Mutations in an antibody Fv modelled against methylated-DNA--protein-cysteine methyltransferase

Target, methylated-DNA--protein-cysteine methyltransferase: MAKELGYTMMDSPIGPLLLASTEEGLCYIQFANEQDGLAPLVRWCKKTFVGITPTRNDAINEPAKIQLEEYFAGKRKTFDVPTVLYGTPFQKSVWNELSNIPYGETRSYKDIALAIGAAKAVRAIGGANNRNPIPVIIPCHRVIGSNGALVGYGGGLSIKEYLLSLEEGPLFAHASS

Starting Fv: VH: QVQLQESGPGLVAPSQSLSITCTVSGFSLTSSIDNWVRQPPGKGLEWLGMIFRYGTTHYNSALKSRLSISKDNSKSQVFLKMNSLHTDDTARYYCAREGKGPKQYWGQGTTLTVSS VL: DIVLTQSPASLSASVGETVTITCRASGNVFSLLAWYQQKQGKSPQLLVYSASNLADGVPSRFSGSGSGTQYSLKINSLQPEDFGSYYCQHYTYGHSTFGGGTKLEIK

The modelled site on the target spans a helix carrying S158, E161, L164, S165 and E168, the tail that follows it, including P170, L171 and F172, and a nearby stretch from D11 to G15. Binder residues are always marked heavy or light, and unmarked residues belong to the target. Numbering is sequential along each chain and follows no antibody scheme. All structures and effects come from comparing computed models of the complex, and none is measured.

The first mutant carries light Y91L, in CDR-L3. The starting design has no reliable placement on the target, so the tyrosine has no contacts to report. The model's verdict is greatly improved binding. The leucine rests against F172, and may fit beside that ring more easily than the larger tyrosine. This mutant becomes the working design.

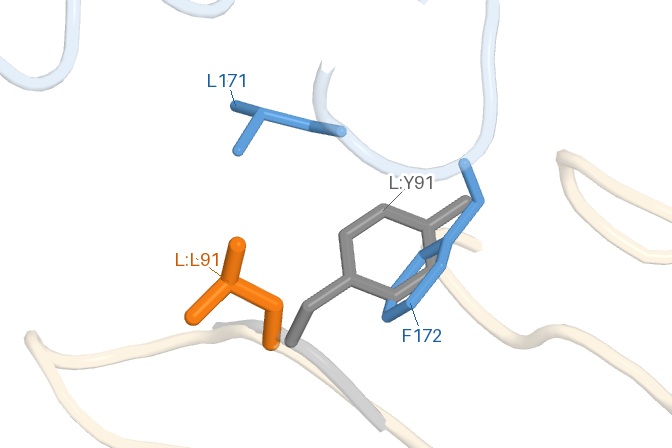
Light Y91L beside target L171 and F172, with the old side chain in gray, the new one in orange and target residues in blue. The close-ups each come from a single predicted structure, whose polar contacts are dashed; a bond that most other predictions lack is treated as absent in the text.

Heavy T56M changes a CDR-H2 threonine that touches S158 and hydrogen-bonds to E161 through both backbone and side chain. If it is introduced, binding is expected to weaken. Methionine keeps the packing and the backbone bond but has no hydroxyl for E161, the likely cost. Light Q89 also loses contact with F172. The threonine stays.

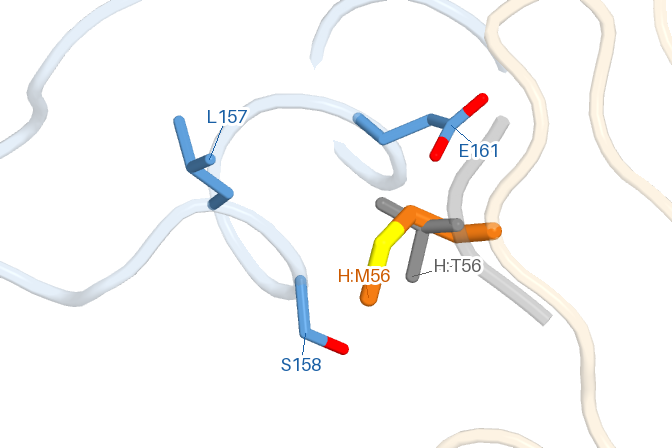
Heavy T56M with target L157, S158 and E161.

Heavy F52Q and light Y93V come together. The phenylalanine lies against E161, Y162 and S165, while the tyrosine hydrogen-bonds to D11, touches G15 and shares a backbone bond with P13. On this prediction, the pair would make binding much weaker, and it is dropped. Glutamine reaches only E161. Valine keeps the P13 bond but trades D11 and G15 for I14, S158 and Y162. Reduced helix packing, the missing D11 bond or both could be responsible.

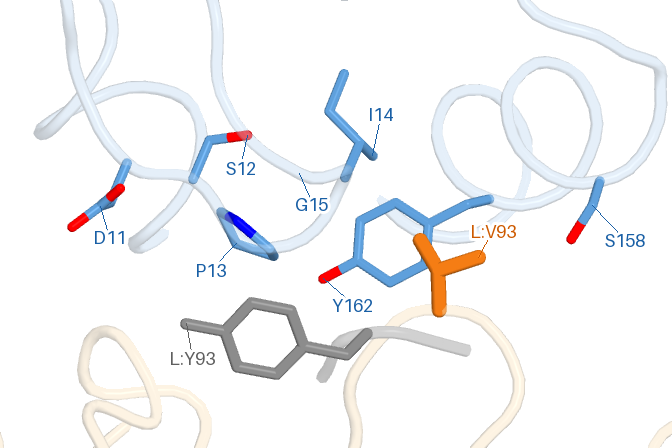
Light Y93V with target D11 to G15, S158 and Y162.

Heavy S32D replaces a CDR-H1 serine that touches S165 and hydrogen-bonds to E168. Modelled binding is essentially unaltered. The aspartate finds no lasting contact, but neighboring heavy S31 now meets E168, which may offset the loss. The mutation is not kept.

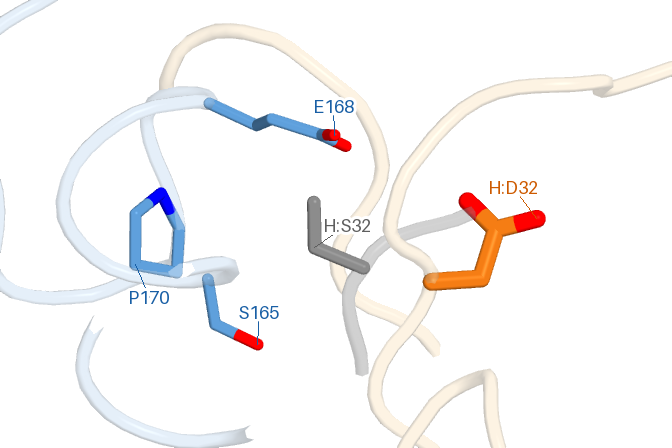
Heavy S32D with target S165, E168 and P170.

Heavy Y54R is paired with light T92K. The tyrosine contacts I144, E161 and L164, with a backbone bond to E161, and the threonine touches P13. With both introduced, binding is predicted to stay about the same. The arginine swaps I144 for L150 and forms a salt bridge with E168, and the lysine adds one with D11. The pose shifts, however, and light L32 leaves F172. Exposed salt bridges often gain little over contact with water, which may apply here. Neither mutation is kept.

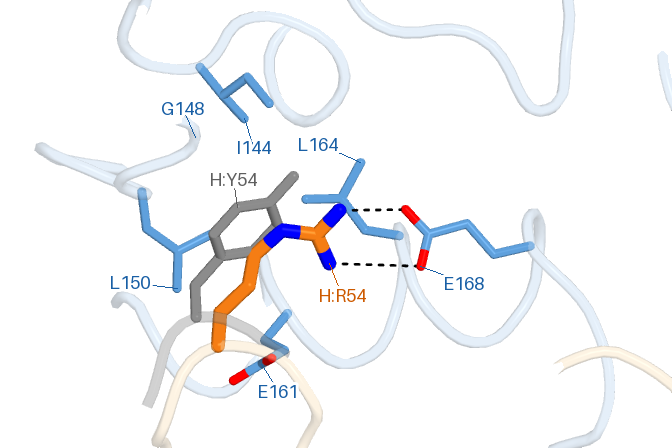
Heavy Y54R with target I144, L150, E161, L164 and E168.

Light S50W replaces a CDR-L2 serine that hydrogen-bonds to the backbone of A173. By this prediction, it would make little difference to binding. The tryptophan leans on H174, perhaps exchanging a hydrogen bond for packing of similar worth. The serine stays.

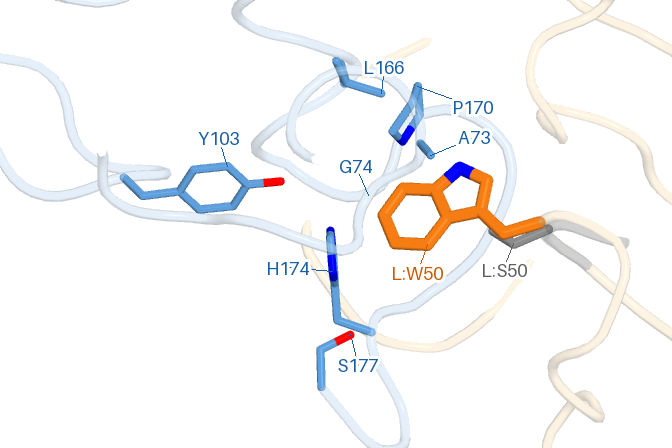
Light S50W with target residues including P170, H174 and S177.

Light F30I and light L33D both fall in CDR-L1, where the phenylalanine covers D11, S12 and P13 and the leucine only grazes F172. The model reports severely impaired binding, and the pair is discarded. The Fv no longer docks reliably. Losing the ring may matter, as may placing a charge at a position that usually faces into the antibody.

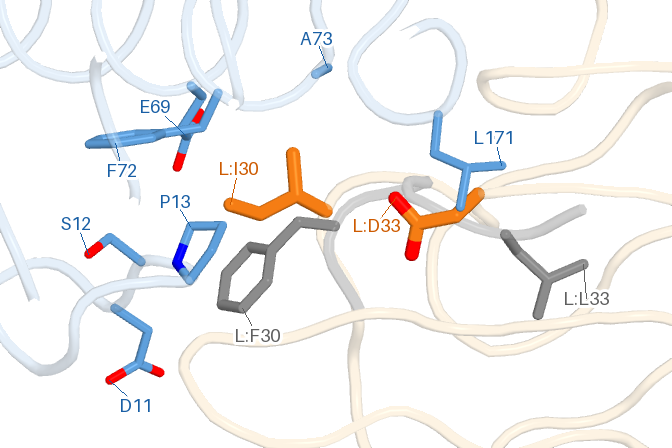
Light F30I and light L33D with target residues including D11, S12, P13 and L171.

Light F30G alone removes that same ring from D11, S12 and P13. If it is introduced, binding is expected to weaken sharply. Again no dependable pose emerges, suggesting that the side chain helps seat the Fv, though glycine may also loosen the loop. The phenylalanine stays.

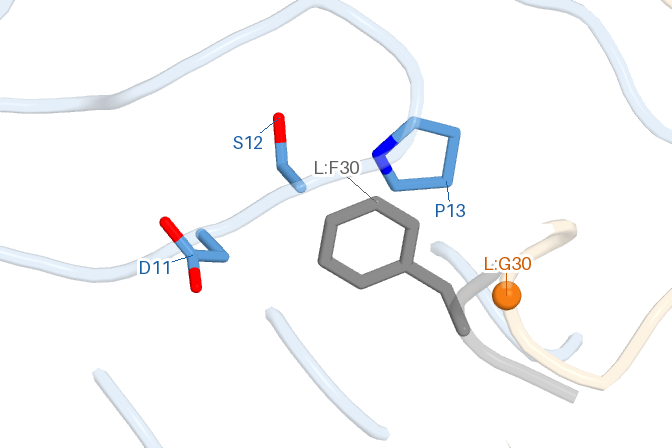
Light F30G with target D11, S12 and P13.

Heavy F52V and heavy Y54K replace two CDR-H2 rings that between them cover I144, E161, Y162, L164 and S165. On this prediction, binding would be far weaker, so neither is adopted. The mutant has no trustworthy placement. Lost aromatic packing along the helix is a plausible cause, but the two mutations cannot be separated.

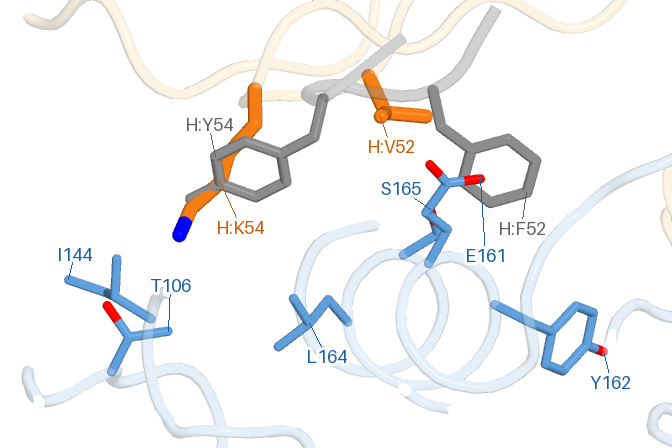
Heavy Y54K and heavy F52V with target residues including I144, E161, Y162, L164 and S165.

Heavy F52H comes with heavy G101H, in CDR-H3. The phenylalanine contacts E161, Y162 and S165, and the glycine skims E168, A173 and H174. The computed result is greatly impaired binding. Heavy H52 hydrogen-bonds to S165 but loses Y162, and heavy H101 only brushes P170. In the shifted pose, heavy Y54 bonds to E168 but gives up I144 and E161. That disturbance may explain the result, and either histidine could cause it. Both are dropped.

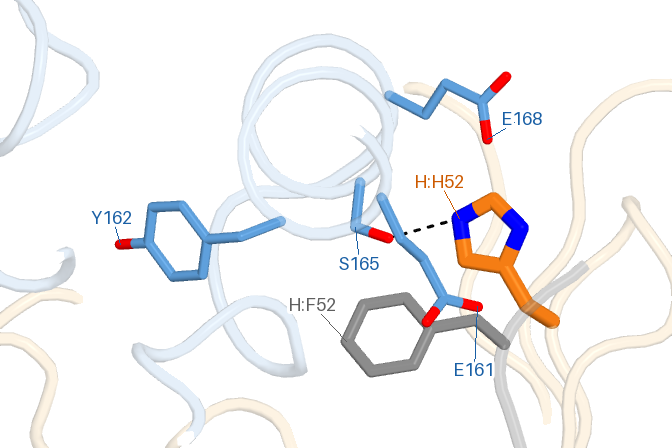
Heavy F52H with target E161, Y162, S165 and E168.

Heavy E98N changes a CDR-H3 glutamate in only marginal contact with P170, L171 and F172. With it in place, binding is predicted to improve. The asparagine hydrogen-bonds to the L171 backbone and lies against F172. As the pose adjusts, heavy Q104 bonds to the F172 backbone and heavy T56 reaches L157, while heavy F52 leaves Y162 and light L32 leaves F172. A short neutral amide probably suits this nonpolar stretch and its available backbone better than a carboxylate. The mutation joins the working design.

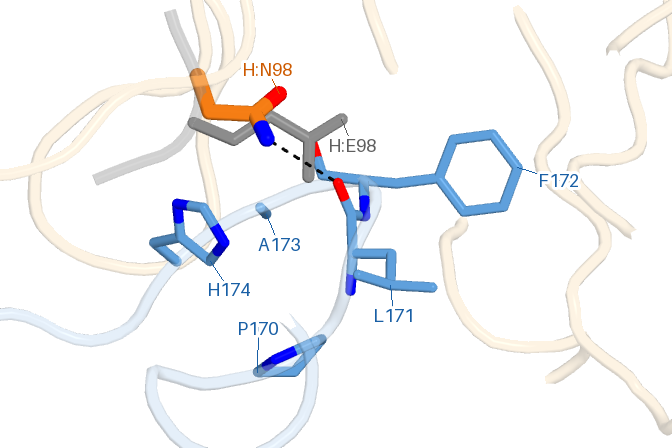
Heavy E98N with target P170 to H174.

Light Y93F removes just the hydroxyl from the tyrosine that bonds to D11 and touches G15. According to the model, this would make binding weaker. The P13 backbone bond survives, but the ring moves to I14, S158 and I159. The pose shifts too, costing contacts with I144, P170 and F172. Like valine earlier, phenylalanine cannot bond to D11, which suggests that the hydroxyl holds the ring in place. The tyrosine stays.

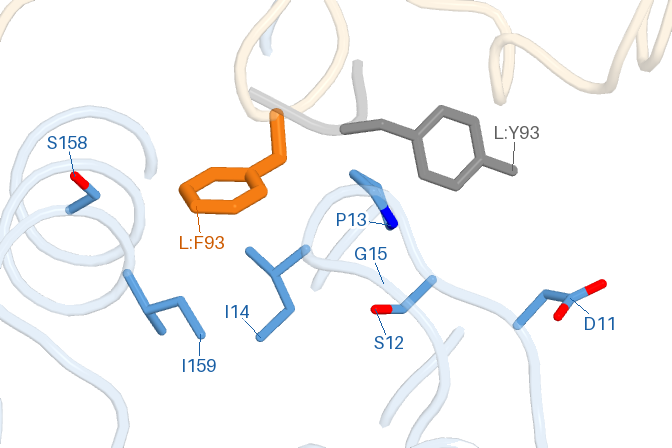
Light Y93F with target D11 to G15, S158 and I159.

Heavy H58Q and heavy G99E alter residues that scarcely reach S158 and H174, respectively. The model indicates improved binding. The glutamine hydrogen-bonds to S158, while the glutamate only grazes P170 and F172. A shift in pose brings heavy I33 onto P170 and L171 and heavy S31 onto E168. Heavy T56 leaves L157, and heavy N98 and heavy Q104 lose their bonds to L171 and F172. The new bond and packing presumably outweigh these losses, though neither mutation can be credited alone. Both enter the working design.

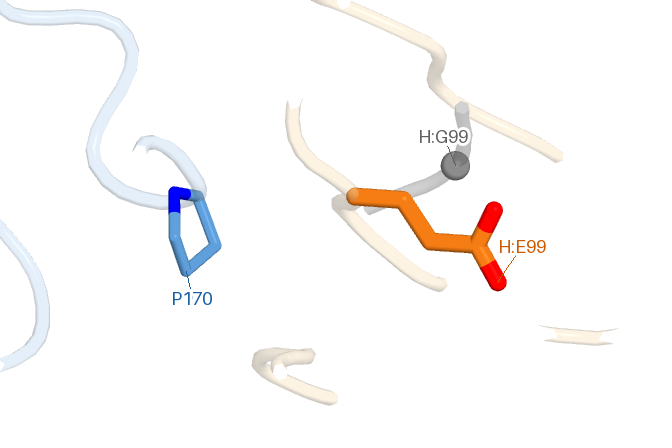
Heavy G99E with target P170.

Heavy K100E is combined with light F30Y. The lysine touches G169, and the phenylalanine covers D11 to P13. If both are introduced, binding is expected to weaken greatly. Both new residues keep those contacts, and the tyrosine adds a bond to the S12 backbone, but light Y93 loses D11 and heavy Y54 loses G148. The broken D11 bond may be to blame, as may a new negative charge near E168. The pair is set aside.

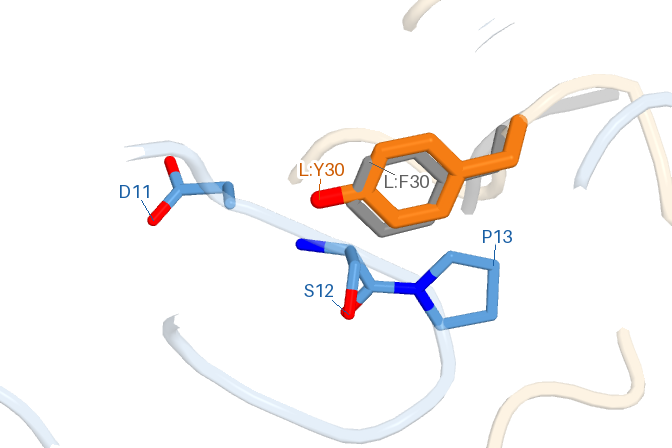
Light F30Y with target D11, S12 and P13.

Heavy K100H changes only the lysine that touches G169. On this prediction, it would make binding weaker. The histidine makes just a glancing contact with E168, and heavy S31 comes away from that residue. A long, positive side chain may suit this acidic end of the helix, which would also fit the glutamate mutant. The lysine stays.

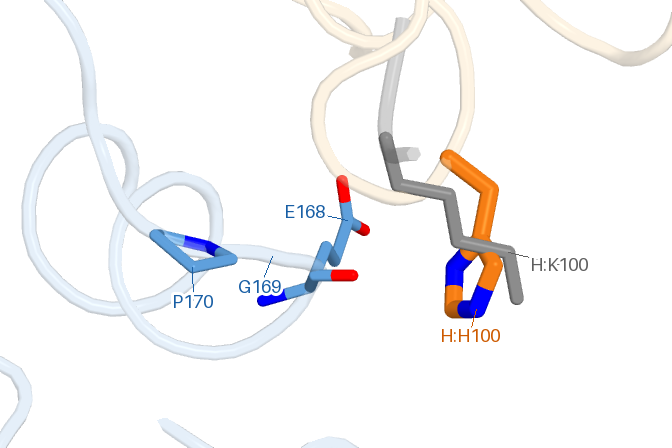
Heavy K100H with target E168, G169 and P170.

The best design overall carries light Y91L with heavy E98N, heavy H58Q and heavy G99E. Its interface is modelled with confidence, and its predicted binding is far better than that of the starting Fv.

Final Fv: VH: QVQLQESGPGLVAPSQSLSITCTVSGFSLTSSIDNWVRQPPGKGLEWLGMIFRYGTTQYNSALKSRLSISKDNSKSQVFLKMNSLHTDDTARYYCARNEKGPKQYWGQGTTLTVSS VL: DIVLTQSPASLSASVGETVTITCRASGNVFSLLAWYQQKQGKSPQLLVYSASNLADGVPSRFSGSGSGTQYSLKINSLQPEDFGSYYCQHLTYGHSTFGGGTKLEIK

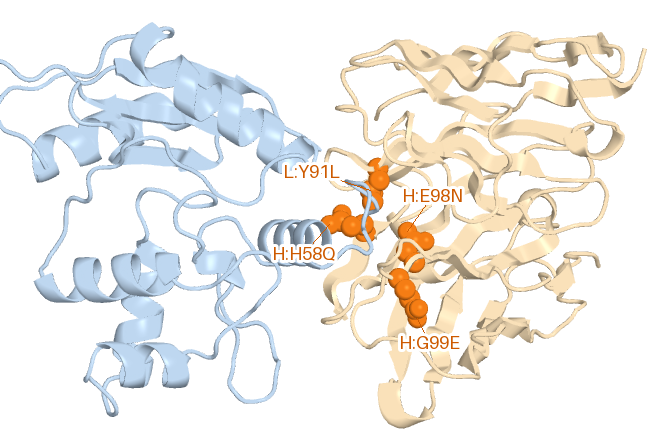
The final complex, with the target in pale blue, the binder in pale orange and side chains that differ from the start as orange spheres.

The predictions favor a binder that holds three patches at once. On the tail, they favor nonpolar packing around P170, L171 and F172, supplied by light L91 and heavy I33 with help from light L46, light Y49 and heavy P102. They also favor a neutral amide at heavy 98, which in the final model bonds to the P170 backbone. On the helix, they favor a hydroxyl at heavy 56 for E161 and lysine at heavy 100, alongside the heavy R53 salt bridge to E168. Phenylalanine at heavy 52 and glutamine at heavy 58 also appear useful, though both were varied only in pairs. At D11 to P13, the preference is for phenylalanine at light 30 and tyrosine at light 93.

The models argue against removing the hydroxyls that meet D11 and E161, stripping the side chain from light 30, or replacing both CDR-H2 rings. Heavy 32 and light 50 each tolerate the substitution tried, and added salt bridges from heavy 54 and light 92 together bring no predicted gain.